Q: The target is the RNA-binding S4 domain-containing protein from an Erysipelotrichia bacterium: MIVKINTEYIELQQFLKLTDWISSGGEAKIAVKKLKIKIDGAEENRRGRKIYPGSIVEIENKKYEVK

The starting nanobody, numbered sequentially, is: QVQLQESGGGVVGPGGSLRLACAFSGRGASSLNMAWFRQTPGEERDFVAAINPSGGFSSYGDFVEGRFTITRDNAKNTVNLQMNFLKPEDTADYYCAAGPLVMRTSNADYWGQGTQVTVSS

In silico complex, binder last:
């Protein structure tokens, strides 16, 4: 799946909301600890993690390319 | 309380382009995620694309393959889907949807009436 951003970056909590993994920002703290999340192959559990164009995000078995 | 109205559907040849529009209105509509879905008769609605309230973040279903672009203009209360390199497989009714969650039909709160896109030789 492709995610396009027109800003310098997208934070992981914004990404989770955009991709329907959470319904509100308030859920992000728990979700980043519960979900298996990798950014560019490295595990990530911080809701404020900045994701830049060119990164690959994996959440559980789903893969997203940020552009 | 939120109302959605699609337009811009029509008939085009393979490889052609169409630009769909979704006019939205109602309290809080500019703060909702918006999405496009499509449906062929007898099938479930398939996710096409979604865009966040500011228009800065968008997502696309895999079948889009870079051919479609979703954009949003809150000053004009519109969401657009630019559809390029259309294929016969893109023939469907296209629906605008809105809500806090929009990537699944069961999650979207508001729906438009749909606009037909037909791609034929």
């Amino acid at each position: 799946m492709i995610v396009k951003i027109n800003t310098e970056y997208i934070e992981l909590q914004q990404f989770l909301k955009l991709t329907d993994w959470i319904s509100s920002g308030g859920e992000a703290k728990i979700a980043v600890k519960k979900l298996k999340i990798k950014i560019d192959g490295a595990e990530e559990n911080r809701r404020g993690r900045k994701i830049y164009p060119g990164s690959i995000v994996e959440i559980e078995n789903k893969k997203y390319e940020v552009k | 309380q939120v109302q959605l109205q699609e337009s811009g559907g029509g008939v085009v040849g393979p490889g052609g382009s169409l630009r769909l529009a979704c006019a939205f209105s109602g309290r809080g509509a500019s703060s909702l995620n918006m999405a496009w879905f499509r449906q062929t008769p007898g099938e479930e609605r398939d996710f096409v694309a979604a865009i966040n309230p500011s228009g800065g973040f968008s997502s696309y279903g895999d079948f889009v393959e870079g051919r479609f672009t979703i954009t949003r203009d809150n000053a004009k209360n519109t969401v657009n889907l630019q559809m390029n390199f259309l294929k016969p497989e893109d023939t469907a009714d296209y629906y605008c949807a809105a809500g806090p969650l929009v990537m699944r039909t069961s999650n979207a709160d508001y729906w438009g009436q749909g606009t037909q896109v037909t791609v034929s030789s």

A: All structures and binding effects described here are computed, not measured.

Q: What do Ser58Asp in the nanobody's CDR2 and Leu101Pro in its CDR3 do?

A: Together they are expected to hurt. Neither this variant nor the starting design docks reliably, so contacts offer no explanation. The start remains the current lead.

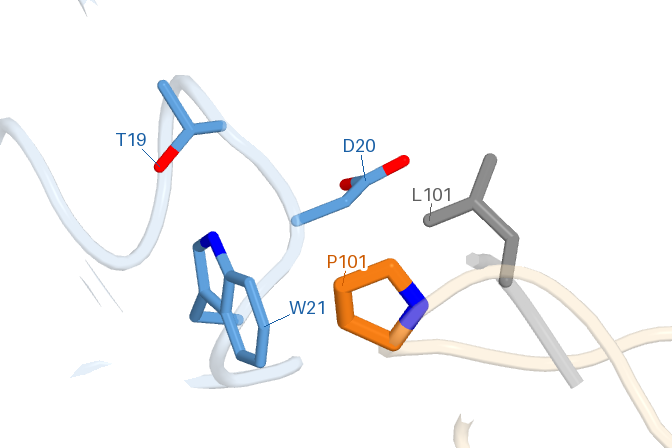
Leu101Pro near target Thr19, Asp20 and Trp21, with the old binder overlaid on the new pose, the old side chain gray, the new one orange and target residues blue. Dashes in these pictures mark polar contacts in a single prediction; the text goes by what most predictions agree on, which may be fewer bonds.

Q: What about Phe57Arg in CDR2?

A: This variant is predicted to bind worse and is dropped. An aromatic ring becomes a flexible, positive side chain, but the placement stays too uncertain to say why that matters.

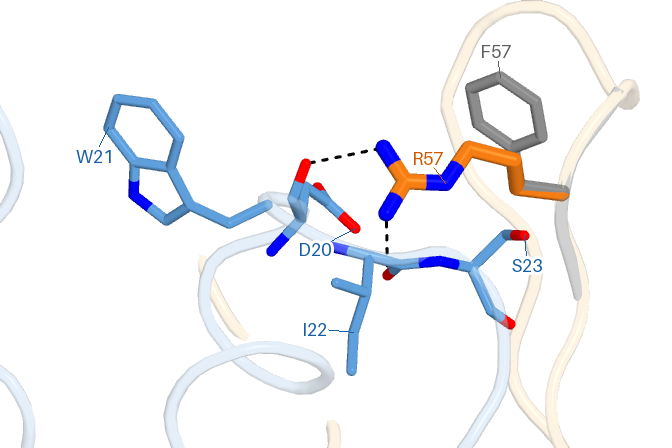
Phe57Arg near target Asp20, Trp21, Ile22 and Ser23, with the old binder overlaid on the new pose.

Q: And Leu101Asn with Met103Gln, both in CDR3?

A: The pair is computed to be favorable and becomes the current lead. A definite binding mode emerges, with Asn101 hydrogen bonding to target Asp20, Ser23 and the Ile22 backbone. Gln103 bonds to the target's Leu18 backbone, lies against Thr19 and Asp20, and uses its own backbone to bond to Asp20. Amides plausibly suit this polar loop better than hydrophobic side chains, though neither replacement can be credited alone.

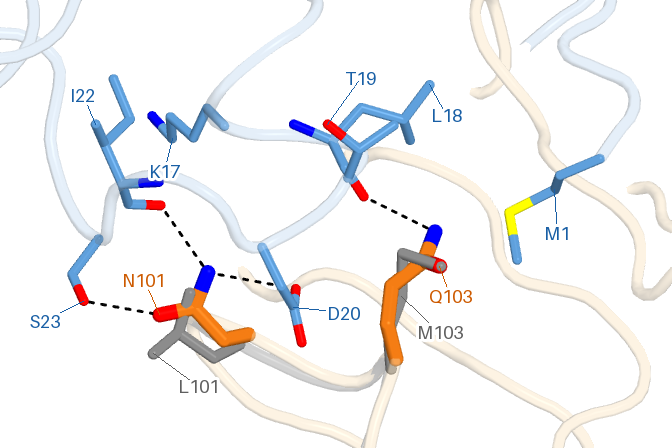
Leu101Asn and Met103Gln beside target Leu18, Thr19, Asp20, Ile22 and Ser23.

Q: How do Gly56Leu and Ser58Glu in CDR2 fare?

A: They are predicted to bind more tightly, and both join the current lead. The old residues already pair backbone to backbone with target Asn6 and Lys4, respectively. Leu56 adds a further backbone bond to Asn6 and rests on Thr7, while Glu58 lies along Lys4 and hydrogen bonds to Asn6. The longer side chains may together reinforce the existing pairing.

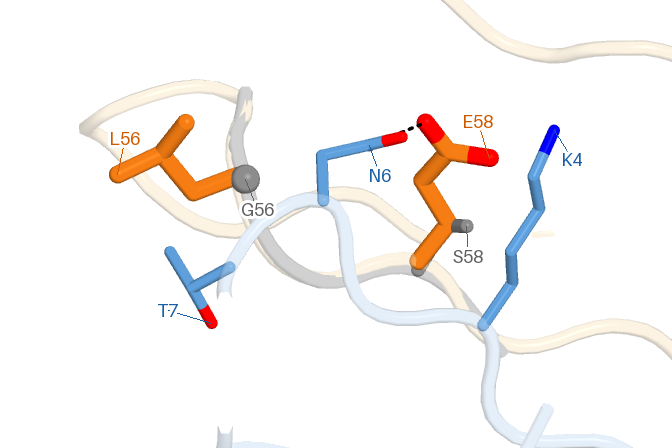
Gly56Leu and Ser58Glu beside target Lys4, Asn6 and Thr7.

Q: What happens with Phe57Leu?

A: Binding is predicted to be much weaker, so Phe57 stays. Its ring touches target Ile5, Thr7, Ile10, Gln14 and Leu18, whereas leucine loses Thr7 and Gln14. The smaller side chain probably underfills this largely hydrophobic patch.

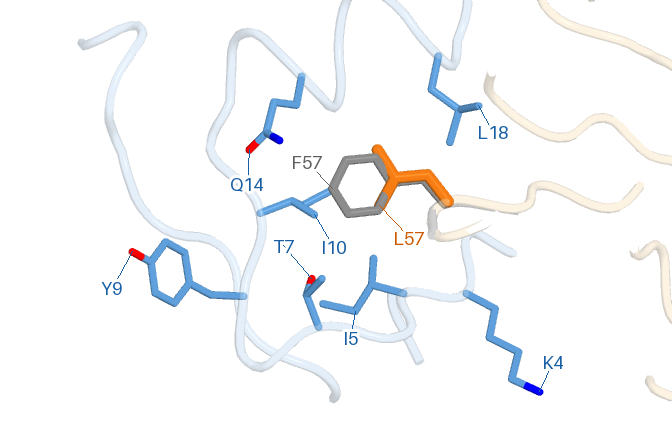
Phe57Leu among target Ile5, Thr7, Ile10, Gln14 and Leu18.

Q: What does Pro100Ile in CDR3 change?

A: It is computed to be about neutral and is not kept. Proline only grazes target Lys17 and Ser23. Isoleucine sits more firmly against Ser23, but binder Asn101 loses its packing there, so the effects may cancel.

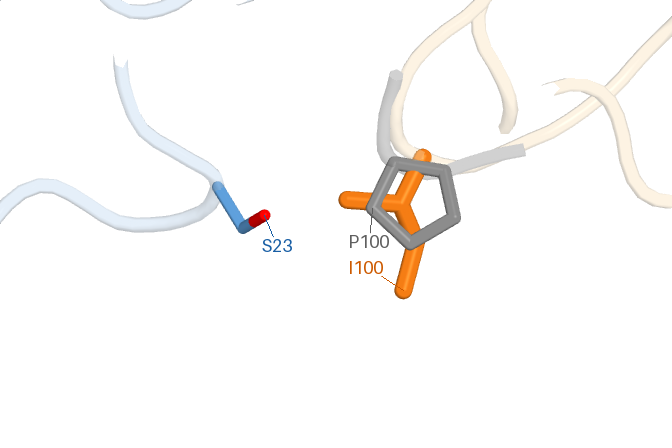
Pro100Ile beside target Ser23.

Q: And Asn107Tyr, further along CDR3?

A: That is expected to hurt badly and is discarded. Asn107 hydrogen bonds to target Asp20, which the bulky tyrosine merely brushes. Binder Arg104 also moves near target Lys62, another positive charge. Both changes could contribute.

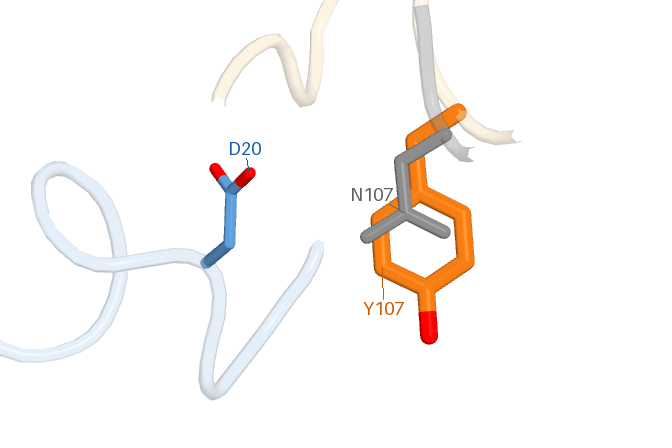
Asn107Tyr beside target Asp20.

Q: What comes of Leu56Val with Gln103Phe?

A: The variant is predicted to bind far worse, leaving the current lead unchanged. It no longer docks reliably, so Leu56's contacts with target Asn6 and Thr7 and Gln103's with Leu18, Thr19 and Asp20 have no dependable counterparts. Either replacement could be responsible.

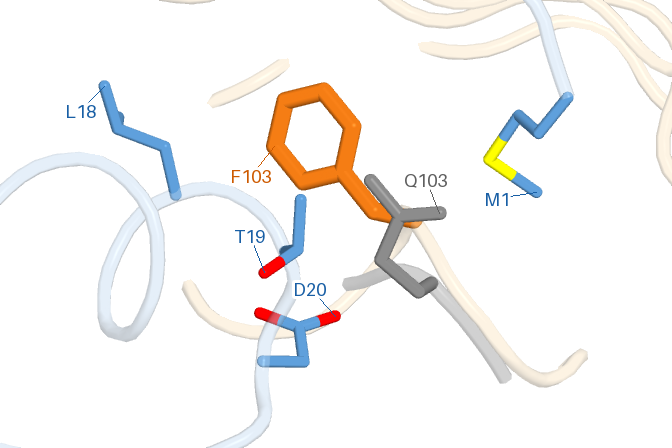
Gln103Phe near target Met1, Leu18, Thr19 and Asp20.

Q: How does Asn101Tyr do?

A: It is computed to be strongly unfavorable, so Asn101 stays. Tyrosine covers target Asp20, Ile22 and Ser23 and still bonds to Ser23, but loses the hydrogen bonds to Asp20 and the Ile22 backbone. Binder Arg104 again approaches target Lys62. A compact amide seems to match this loop's polar groups better than a ring.

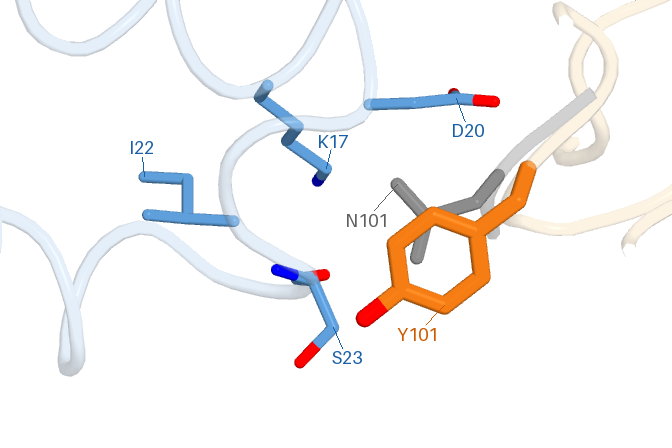
Asn101Tyr beside target Asp20, Ile22 and Ser23.

Q: What about Leu56Asn with Ser59Ile in CDR2?

A: Binding is predicted to be about the same, and neither is kept. Ser59 only skims target Ile2 and Val3, while isoleucine reaches Met1, Val3 and Tyr64. Asn56 keeps the backbone pairing with target Asn6 but loses Thr7, and binder Phe57 and Glu58 give up some contacts too. Gains and losses may offset each other.

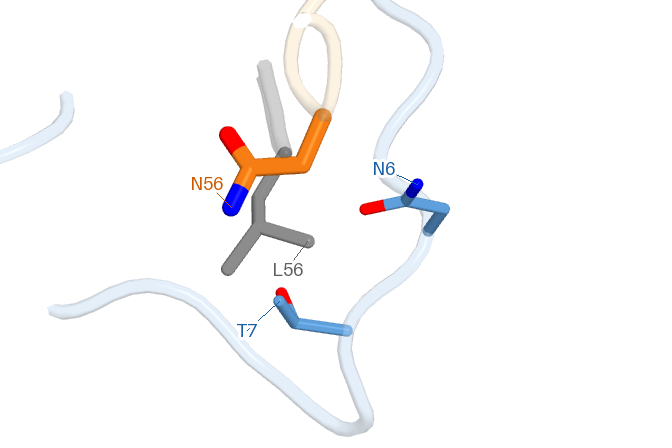
Leu56Asn beside target Asn6 and Thr7.

Q: And Ser59Leu?

A: This variant is predicted to bind much more tightly and becomes the current lead. Where serine made little contact, leucine nestles among target Met1, Leu18, Thr19 and Tyr64. Binder Gln103 shifts onto target Met1, giving up Thr19 and its bond to Leu18. Filling this mostly nonpolar hollow probably explains the gain.

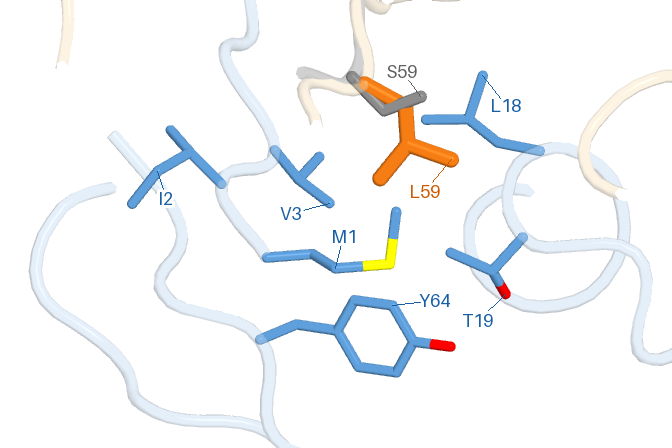
Ser59Leu among target Met1, Leu18, Thr19 and Tyr64.

Q: What do Leu59Phe and the CDR3 replacement Val102Thr do?

A: They are expected to hurt considerably and are dropped. Phe59 keeps target Met1 and Leu18 and gains Val3, but loses Thr19 and Tyr64. Thr102 lacks valine's backbone bond to target Asp20, and the neighboring Asn101 and Gln103 also lose bonds to that loop. Both sites are disturbed, so the cause is unresolved.

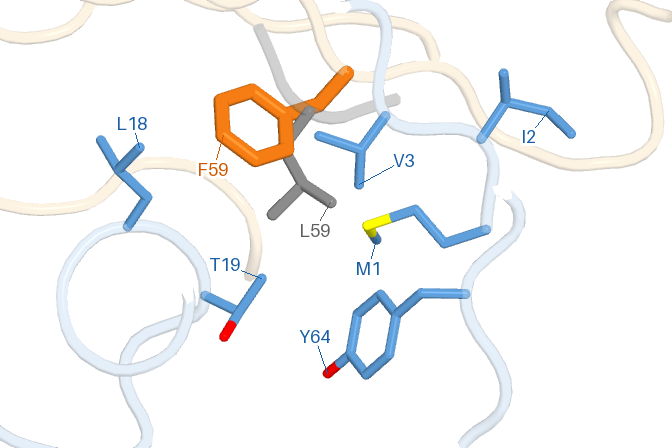
Leu59Phe among target Met1, Val3, Leu18, Thr19 and Tyr64.

Q: How about Pro100Ser with Gln103Met?

A: The combination is computed to be unfavorable and is not adopted. Position 100 stays peripheral, brushing target Asp20 instead of Ser23. Met103 keeps glutamine's contacts with target Met1 and Asp20 and adds Thr19, so the contacts do not explain the decline.

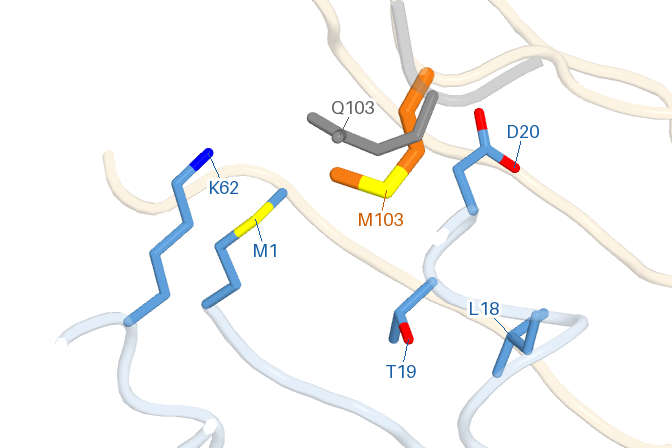
Gln103Met beside target Met1, Thr19 and Asp20.

Q: And Asn101His with Gln103Lys?

A: Weaker binding is predicted, so the current lead stands. His101 still bonds to target Ser23 but, like tyrosine, loses the bonds to Asp20 and the Ile22 backbone. Lys103 preserves glutamine's contacts while placing a positive charge near target Lys62. Either change could be costly.

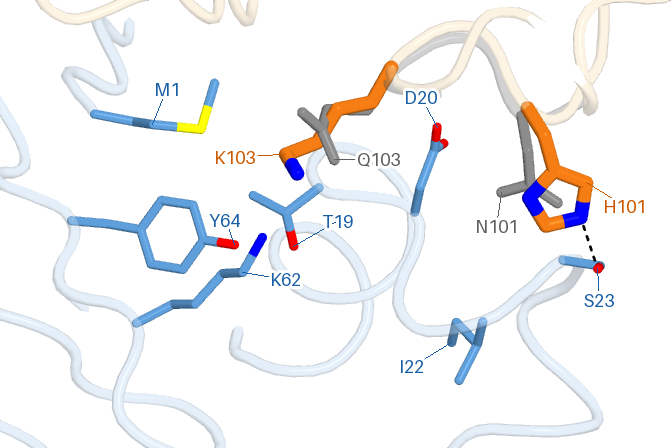
Asn101His and Gln103Lys near target Asp20, Ile22, Ser23 and Lys62.

Q: What happens with Leu56Ile and Leu59Val?

A: The pair is predicted to bind far worse and is set aside. Ile56 retains the contacts with target Asn6 and Thr7. The shorter Val59 touches Val3 and Leu18 but no longer reaches Met1, Thr19 or Tyr64. That makes position 59 the likelier cause, though it is not isolated here.

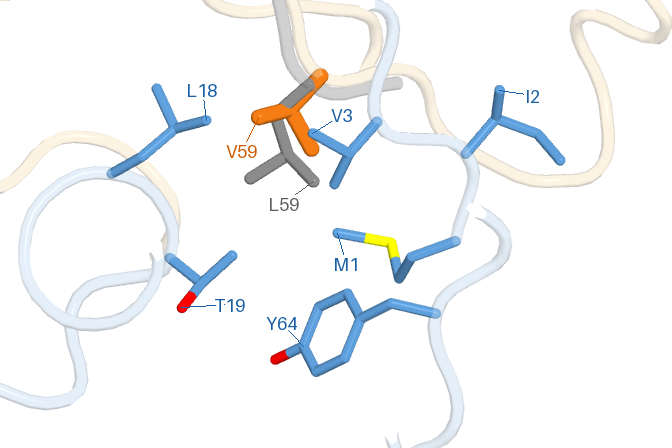
Leu59Val among target Met1, Val3, Leu18, Thr19 and Tyr64.

Q: What about Leu56Ser with Phe57Trp?

A: These are computed to be highly unfavorable, and neither carries forward. Ser56 keeps its backbone pairing but loses target Thr7, and Trp57 retains only Leu18 from phenylalanine's patch. Binder Glu58 and Leu59 lose contacts as well. The larger ring may fit poorly and displace its neighbors, although serine could contribute.

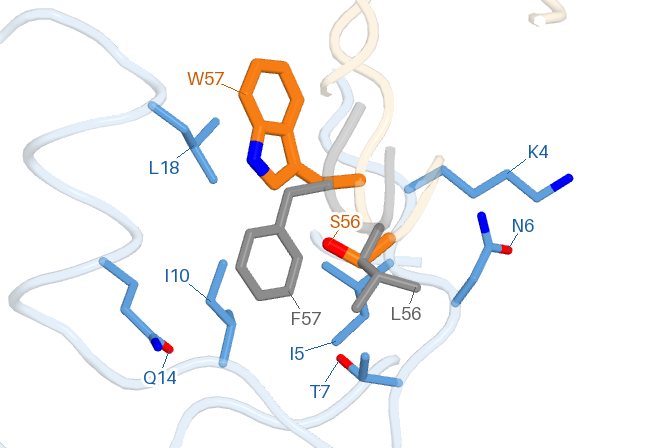
Leu56Ser and Phe57Trp near target Ile5, Asn6, Thr7, Ile10, Gln14 and Leu18.

Q: How does Glu58Leu fare alongside Asn101Tyr?

A: The variant is expected to bind worse and is dropped. Leu58 still pairs with and rests on target Lys4, but its side chain cannot hydrogen bond to Asn6. Tyr101 again forfeits the bonds to target Asp20 and Ile22. Since tyrosine alone is unfavorable in an earlier lead, leucine's own effect is unclear.

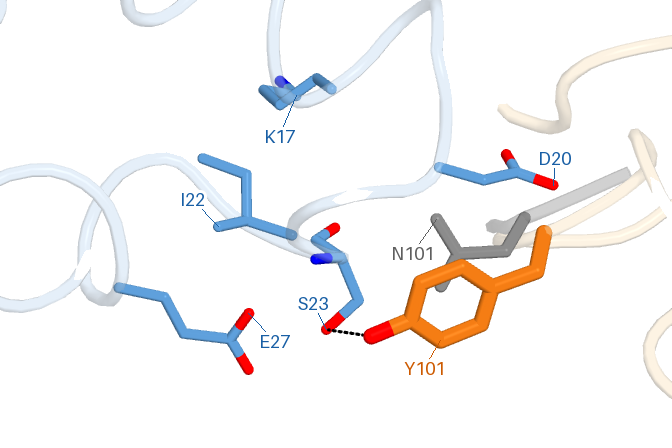
Asn101Tyr beside target Asp20, Ile22 and Ser23.

Q: And Phe57Met?

A: It is predicted to bind more weakly, so Phe57 stays. Methionine keeps target Ile10 and Gln14 but loses Ile5, Thr7 and Leu18. Binder Arg104 gains a bond to the target's Asp20 backbone while nearing Lys62. A flexible chain apparently cannot cover the patch as the flat ring does.

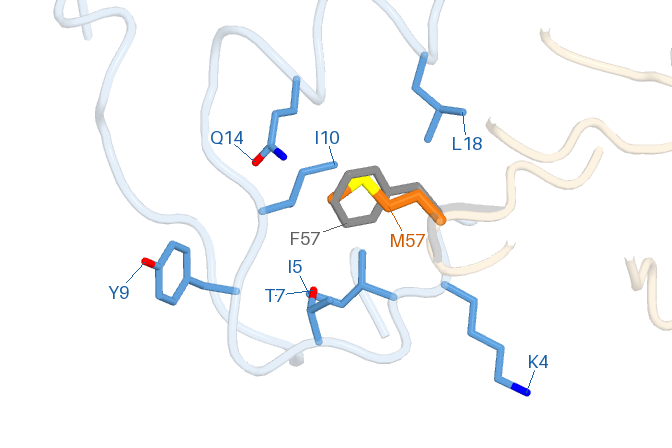
Phe57Met among target Ile5, Thr7, Ile10, Gln14 and Leu18.

Q: Which design comes out best overall?

A: The one carrying Gly56Leu, Ser58Glu, Ser59Leu, Leu101Asn and Met103Gln. It is predicted to bind far better than the start, with a confidently modelled interface: QVQLQESGGGVVGPGGSLRLACAFSGRGASSLNMAWFRQTPGEERDFVAAINPSGLFELYGDFVEGRFTITRDNAKNTVNLQMNFLKPEDTADYYCAAGPNVQRTSNADYWGQGTQVTVSS

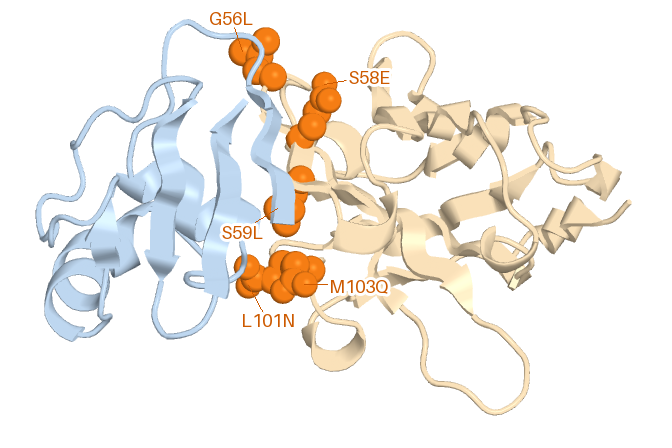
The whole final complex, with the target pale blue, the binder pale orange and side chains that differ from the start as orange spheres.

Q: What does this target want from a binder?

A: The predictions favor backbone pairing along the target's N-terminal segment, with binder Leu56, Glu58 and framework Tyr60 matching Asn6, Lys4 and Ile2. Glu58's polar tip also reaches Asn6, and framework Phe47 and Asp62 meet target Met1. Between the paired residues, they favor closely fitted hydrophobic side chains: Phe57 on the patch around target Ile5, Ile10 and Leu18, and Leu59 among Met1, Leu18, Thr19 and Tyr64.

In CDR3, they favor a small amide at 101 for target Asp20, Ile22 and Ser23, with the backbone of binder Val102, Gln103 and Arg104 bonding to Asp20. Glutamine at 103 and asparagine at 107 are worth keeping, while position 100 accepts isoleucine without benefit.

They argue against replacing Phe57 and against bulky rings at 101 or 107. More tentatively, because these occur only alongside other changes, they disfavor valine or phenylalanine at 59 and added positive charge near target Lys62.